Researcher: The target is a response regulator from an Acidimicrobiia bacterium, possibly a single domain of it: MARLLVCEDSPVIQKLIDMCLQPMGIEIEFHADGAEGLQSALANPPDAMVLDIGLPSMNGWEVLTELRKQPQTKSVPVMVLTAHGRHMVARQADAHEADAALSKPFNPTEFRMAVTRLIEKQAA

The starting design is a 63-residue minibinder: MSEEQRLLKRILRRMRAIRAEALRKRAELRRRGEEGSPEFREIEELIREYRPLIRFYWRQIYG

Where do they meet?

Modeller: The target offers a largely nonpolar patch, with Val12, Ile13, Leu16, Met19, Cys20 and Pro108 in helices and Pro105, Phe106 and Asn107 in a loop. The binder covers it with two helices. Every structure and outcome here is computed, and none has been checked by experiment.

Researcher: The first round mutates the binder with L7F, I18L, E42K and F56H. How does it fare?

Modeller: It scores above the start and becomes the running best. On binder helix 1, the larger Phe7 keeps target Pro108 and Arg112 and adds Cys20, while Leu18 still meets target Lys15. On helix 2, His56 keeps target Pro105 but loses Phe106, and Lys42 makes no lasting contact. Binder Leu46 also picks up target Pro11. The extra nonpolar contact may help, but no mutation is isolated.

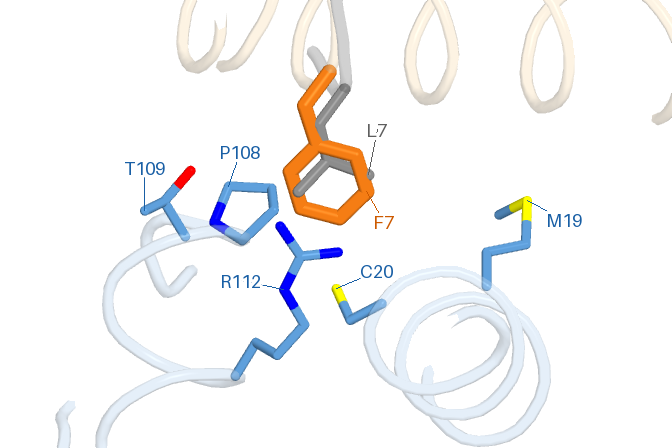
L7F near target Cys20, Pro108 and Arg112, with the old side chain in gray, the new in orange and target residues in blue. These views use one predicted model apiece and draw its polar contacts as dashes; some don't hold up in repeat predictions, and the text doesn't count them.

Researcher: What about I11V, R14L, L18Q and H56N?

Modeller: Predicted affinity falls sharply. The shorter Val11 loses target Met19, and Leu14 cannot make arginine's hydrogen bond to target Gln22. Gln18 and Asn56 keep their partners. A new hydrogen bond from binder Gln60 to target Asn107 evidently does not compensate.

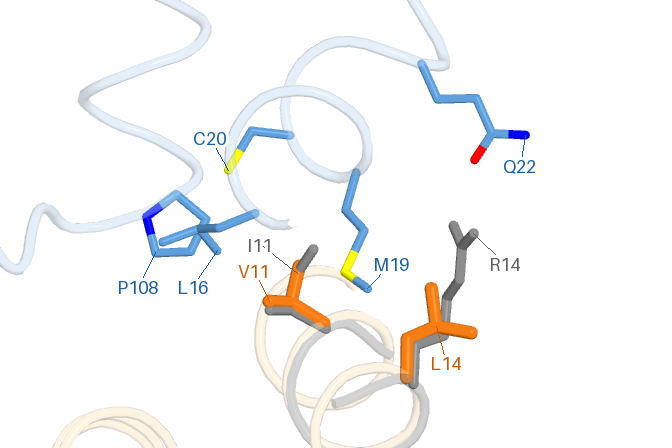
I11V and R14L with target Met19, Gln22 and Pro108.

Researcher: And S2T alone?

Modeller: It scores about level with the running best and is not kept. Neither side chain in this binder loop holds a contact with the target.

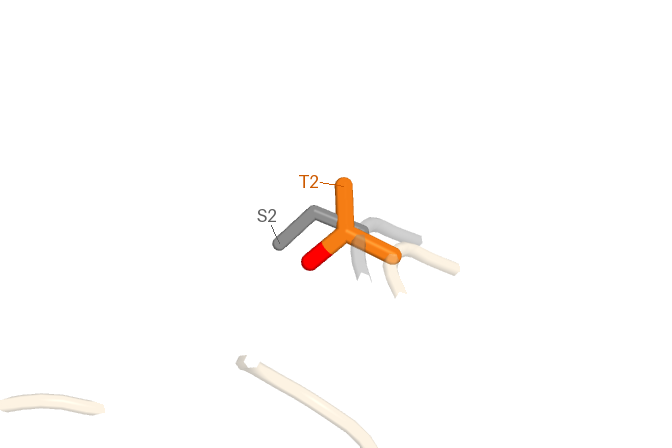
S2T, with no target residue near enough to draw.

Researcher: What do I11P, Y50F, L53F and H56F do?

Modeller: The variant is much less likely to bind, by the model, which cannot place it reliably. Binder Ile11 lay against target Met19 and Pro108. Proline lacks a backbone NH and may disrupt helix 1 there, though the three phenylalanines on helix 2 could contribute.

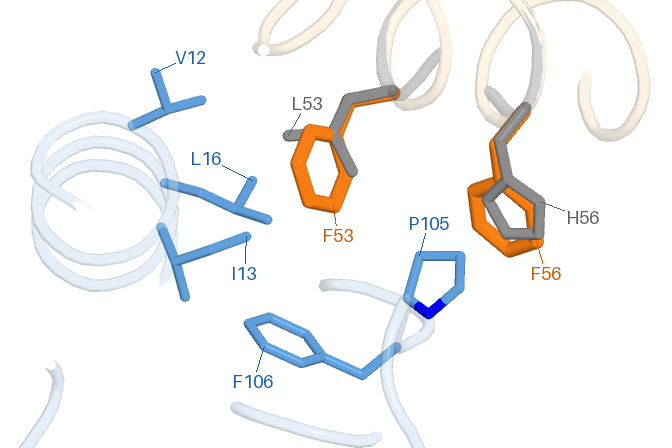
L53F and H56F overlaid on the earlier pose, near target Ile13, Pro105 and Phe106.

Researcher: How does E4P do?

Modeller: Predicted affinity rises, making this the running best. Pro4 gives up glutamate's hydrogen bond to target Asn107 but stays against Thr109, and binder Ile11 gains target Cys20. A helix's first turn accommodates proline well, so its rigidity may help seat helix 1.

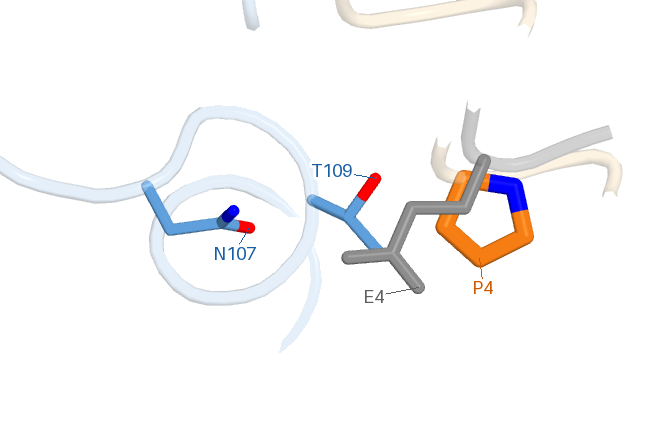
E4P beside target Asn107 and Thr109.

Researcher: What follows from L46M?

Modeller: Predicted affinity hardly moves, so leucine stays. Met46 trades target Pro11 for Val12, one nonpolar contact for another, and binder Ile11 loses target Cys20.

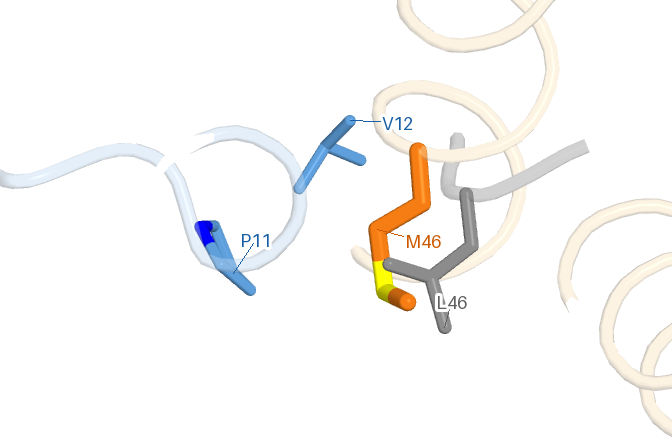
L46M with target Pro11 and Val12.

Researcher: And R14G?

Modeller: It scores about the same, leaving the running best in place. Gly14 loses the hydrogen bond to target Gln22 and only grazes Met19, which suggests that the arginine is dispensable.

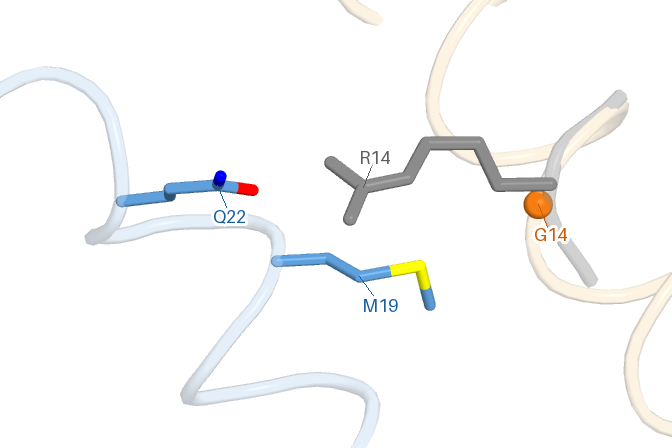
R14G near target Met19 and Gln22.

Researcher: What about R14Q, A17P, L18D and L46M?

Modeller: That scores far below the running best. Asp18 forms a salt bridge with target Lys15 but loses leucine's contact with Met19. Gln14 touches both, and Met46 reaches target Pro11 and Val12. However, binder Pro4 and Phe7 lose target Thr109, and Phe7 also loses Arg112. Pro17 makes no steady contact but may distort helix 1.

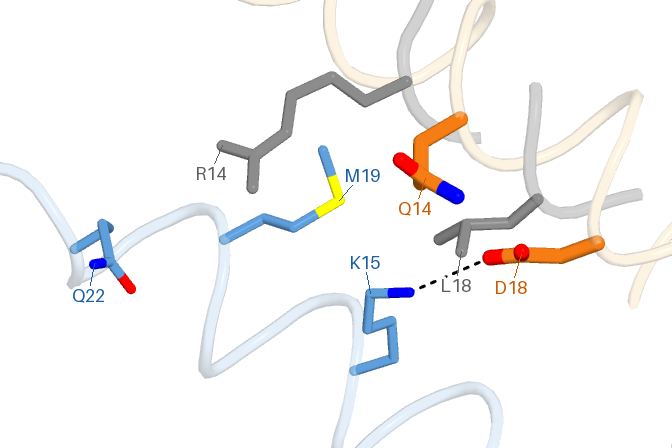
R14Q and L18D with target Lys15, Met19 and Gln22.

Researcher: How do F7Y, I11P, L18P and Y57T fare?

Modeller: Predicted affinity falls steeply, and no dependable binding arrangement emerges. Two prolines probably disrupt helix 1 where it covers target Met19. Threonine is also probably too short to replace binder Tyr57, which touches target Leu16 and Pro108 and hydrogen bonds to the Phe106 backbone.

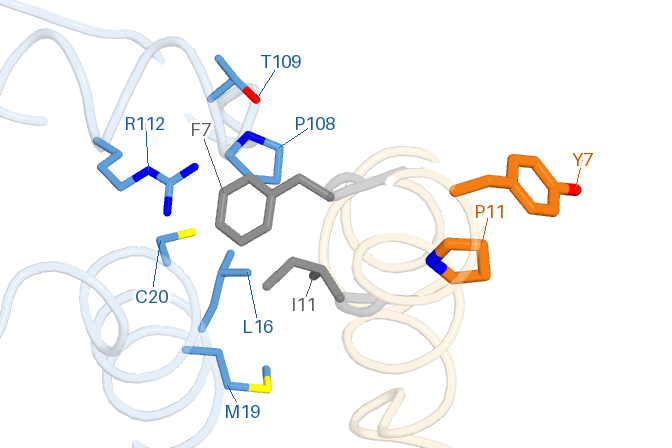
F7Y and I11P superimposed on the earlier pose, near target Met19, Cys20 and Pro108.

Researcher: And I11V, E49V, L53Y and Y57F?

Modeller: By the model, this design is far less likely to bind. Val11 loses target Met19 and Cys20. Val49 drops the hydrogen bond to target Ser10, and Phe57 the one to the Phe106 backbone. Tyr53 spreads over target Ile13, Leu16, Pro105 and Phe106, but added bulk apparently cannot offset the losses.

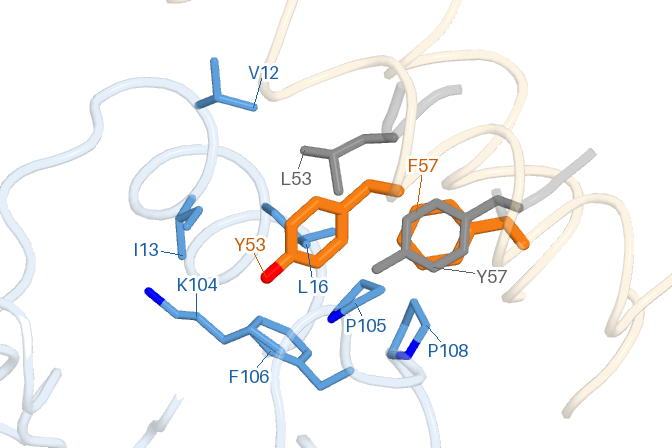
L53Y and Y57F with target Ile13, Leu16, Pro105, Phe106 and Pro108.

Researcher: What happens with P4Q, L46A, Y50Q and Y57F?

Modeller: They score far below the running best. Gln4 and Gln50 keep their partners, but the small Ala46 loses target Pro11. Phe57 retains its nonpolar contacts yet lacks the hydroxyl that bonds to target Phe106. That bond may matter, although Y57F is not isolated here.

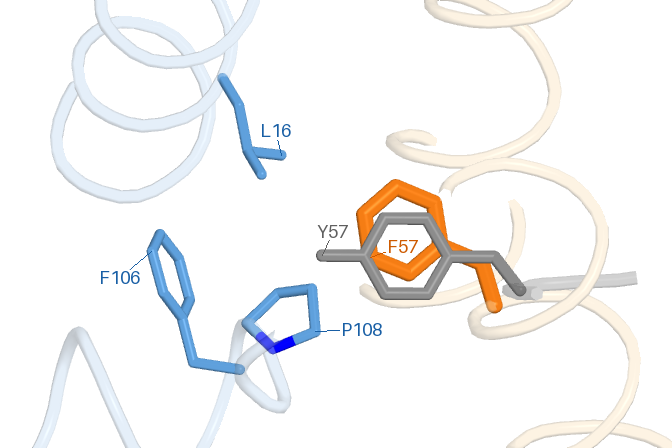
Y57F with target Leu16, Phe106 and Pro108.

Researcher: What about L8H, L46W, L53D and H56N?

Modeller: There is a large fall in predicted affinity, with the binder's placement left uncertain. Binder Leu8 rested against target Pro108, and Leu53 lay near target Val12, Ile13 and Pro105. Polar histidine and charged aspartate plausibly suit those surfaces poorly.

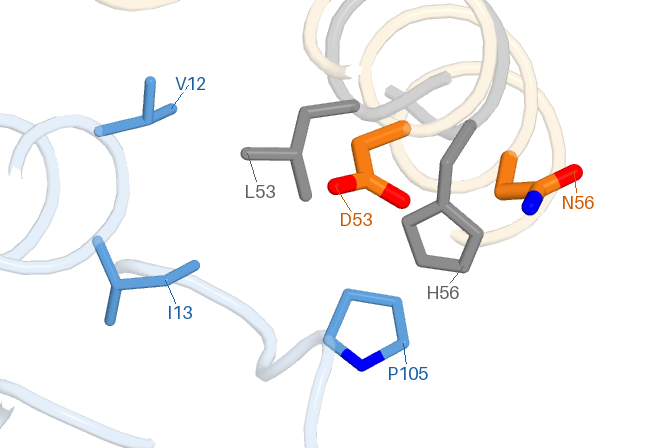
L53D and H56N laid over the earlier pose, near target Val12, Ile13 and Pro105.

Researcher: And F7N, L8F, I11D and Y57R?

Modeller: Binding is much less likely, by the model, and no trustworthy pose appears. All four original side chains touch target Pro108. Three become polar or charged, and burying such groups without partners is probably costly.

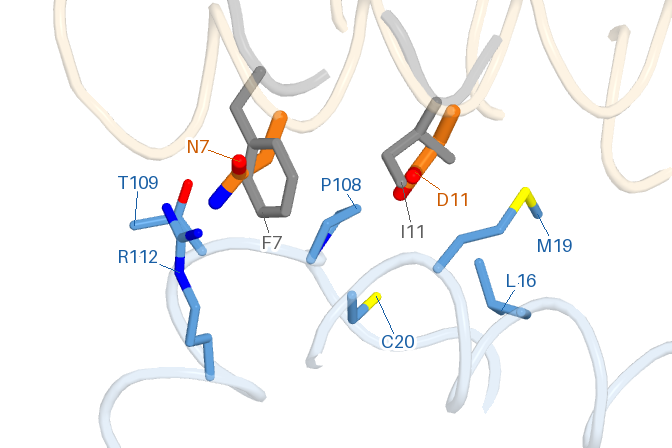
I11D and F7N overlaid on the earlier pose, around target Met19, Cys20 and Pro108.

Researcher: What does P4Q do alone?

Modeller: It scores below the running best. Gln4 still touches target Thr109, but binder Ile11 loses target Cys20. Glutamate and glutamine both trail proline here, consistent with a benefit from backbone rigidity.

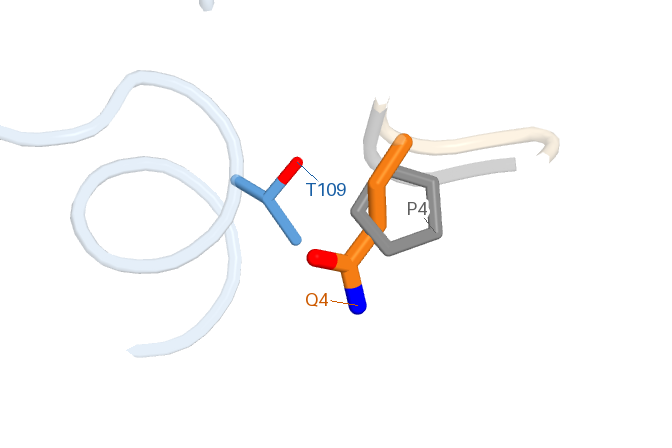
P4Q beside target Thr109.

Researcher: And L53F alone?

Modeller: Predicted affinity falls. Where leucine only brushed the target, Phe53 presses against Ile13, Leu16 and Pro105. Yet binder Ile11 loses target Cys20 and binder Leu46 loses target Pro11, so the ring may wedge the binder out of position.

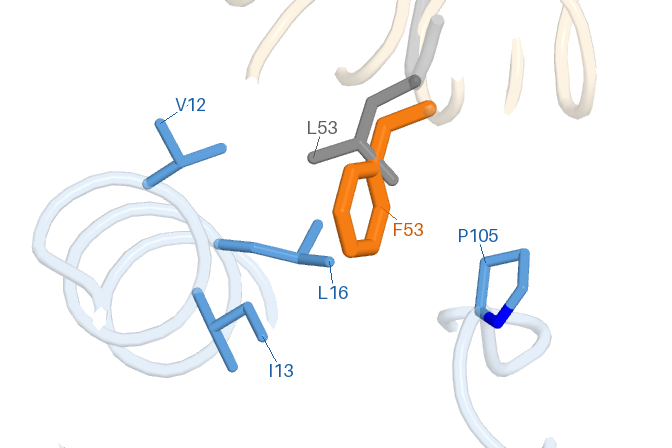
L53F with target Ile13, Leu16 and Pro105.

Researcher: How about L18H, H56Y, R59H and Q60E?

Modeller: The design scores far below the running best. His18 keeps target Lys15 but loses Met19. Tyr56 still meets target Pro105, His59 has no steady partner, and Glu60 only skims target Asn107. These contacts do not explain so large a drop.

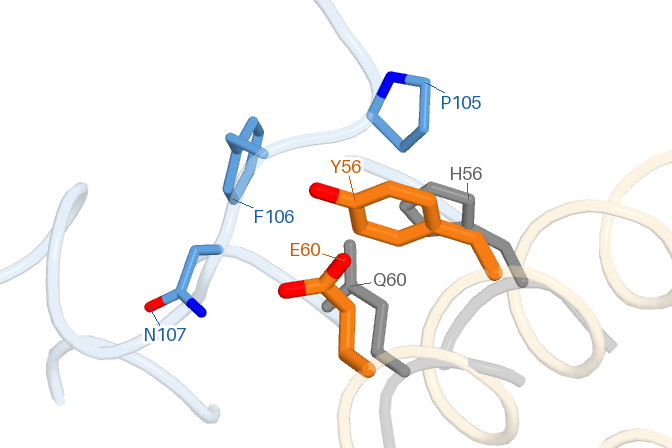
H56Y and Q60E near target Pro105, Phe106 and Asn107.

Researcher: What comes of R14L, L46V, L53I and Q60A?

Modeller: Predicted affinity falls a long way. Leu14 and Ala60 lose target Gln22 and Asn107 respectively, Val46 scarcely reaches target Pro11, and Ile53 settles against target Val12. Helix 1 also loses target Thr109 and Cys20. Valine and isoleucine branch close to the backbone, which may alter how helix 2 fits.

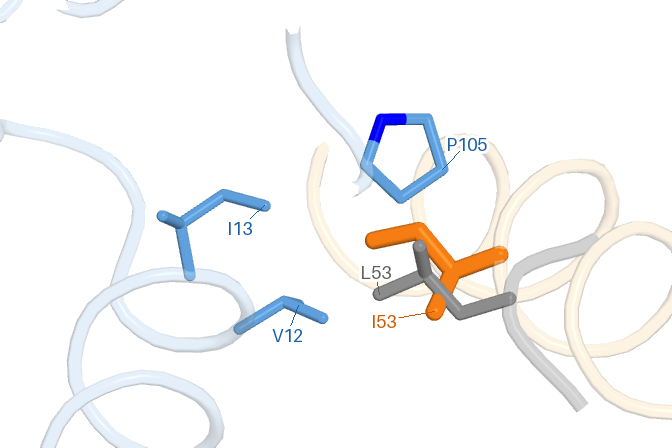
L53I near target Val12, Ile13 and Pro105.

Researcher: And I11L?

Modeller: It is less likely to bind, by the model. Leu11 keeps target Met19 but exchanges Cys20 and Pro108 for Leu16. Binder Pro4 and Phe7 lose target Thr109, and Phe7 loses Arg112 too. The two side chains are isomers, so shape appears to matter.

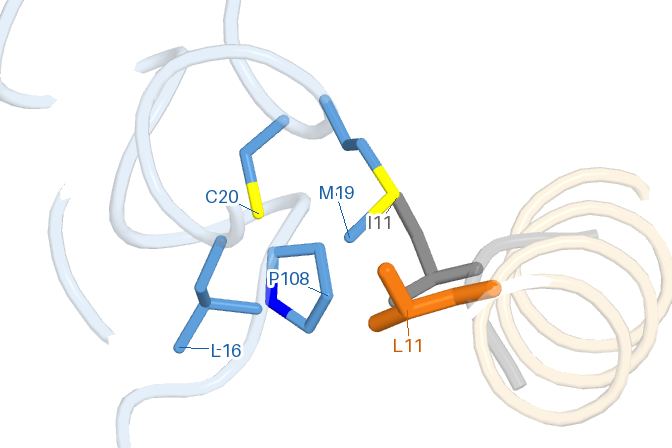
I11L among target Leu16, Met19, Cys20 and Pro108.

Researcher: What about R14G, A22T, L46M and P52S?

Modeller: Together they score above the running best and are kept. Gly14 again loses target Gln22, while Met46 spans target Pro11 and Val12. Binder Met15 and Leu53 both gain target Leu16. Thr22 and Ser52 have no steady target contact. R14G and L46M were each neutral alone, so removing proline from helix 2 may improve the fit, but A22T or the combination could be responsible.

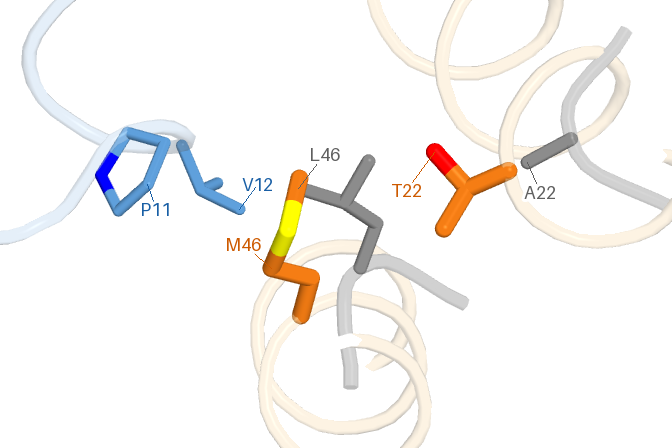
L46M and A22T, with target Pro11 and Val12.

Researcher: Which design is best overall?

Modeller: That last one, which scores far above the start and has a confidently predicted interface. It carries E4P, L7F, R14G, I18L, A22T, E42K, L46M, P52S and F56H.

Its sequence is: MSEPQRFLKRILRGMRALRAETLRKRAELRRRGEEGSPEFRKIEEMIREYRSLIRHYWRQIYG

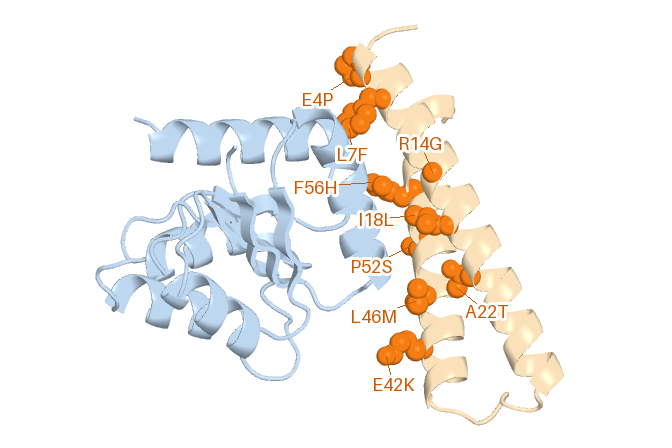
The final complex, with the target in pale blue, the binder in pale orange and side chains that differ from the start as orange spheres.

Researcher: What does this target want from a binder?

Modeller: The predictions favor closely fitted nonpolar side chains. On helix 1, Phe7, Leu8 and Ile11 surround target Pro108, with isoleucine preferred to leucine at 11, and Met15 and Leu18 cover target Met19. Proline suits position 4, at the helix's start.

On helix 2, Met46 and Tyr50 cover target Val12, Leu53 meets target Leu16, and His56 meets target Pro105. The favored designs keep two hydrogen bonds, from Glu49 to target Ser10 and from Tyr57 to the target's Phe106 backbone, though neither is tested alone.

The predictions argue against an aromatic ring at 53 and, from combined mutations only, against mid-helix prolines, smaller side chains at 11 or 46, and charges on the nonpolar patch.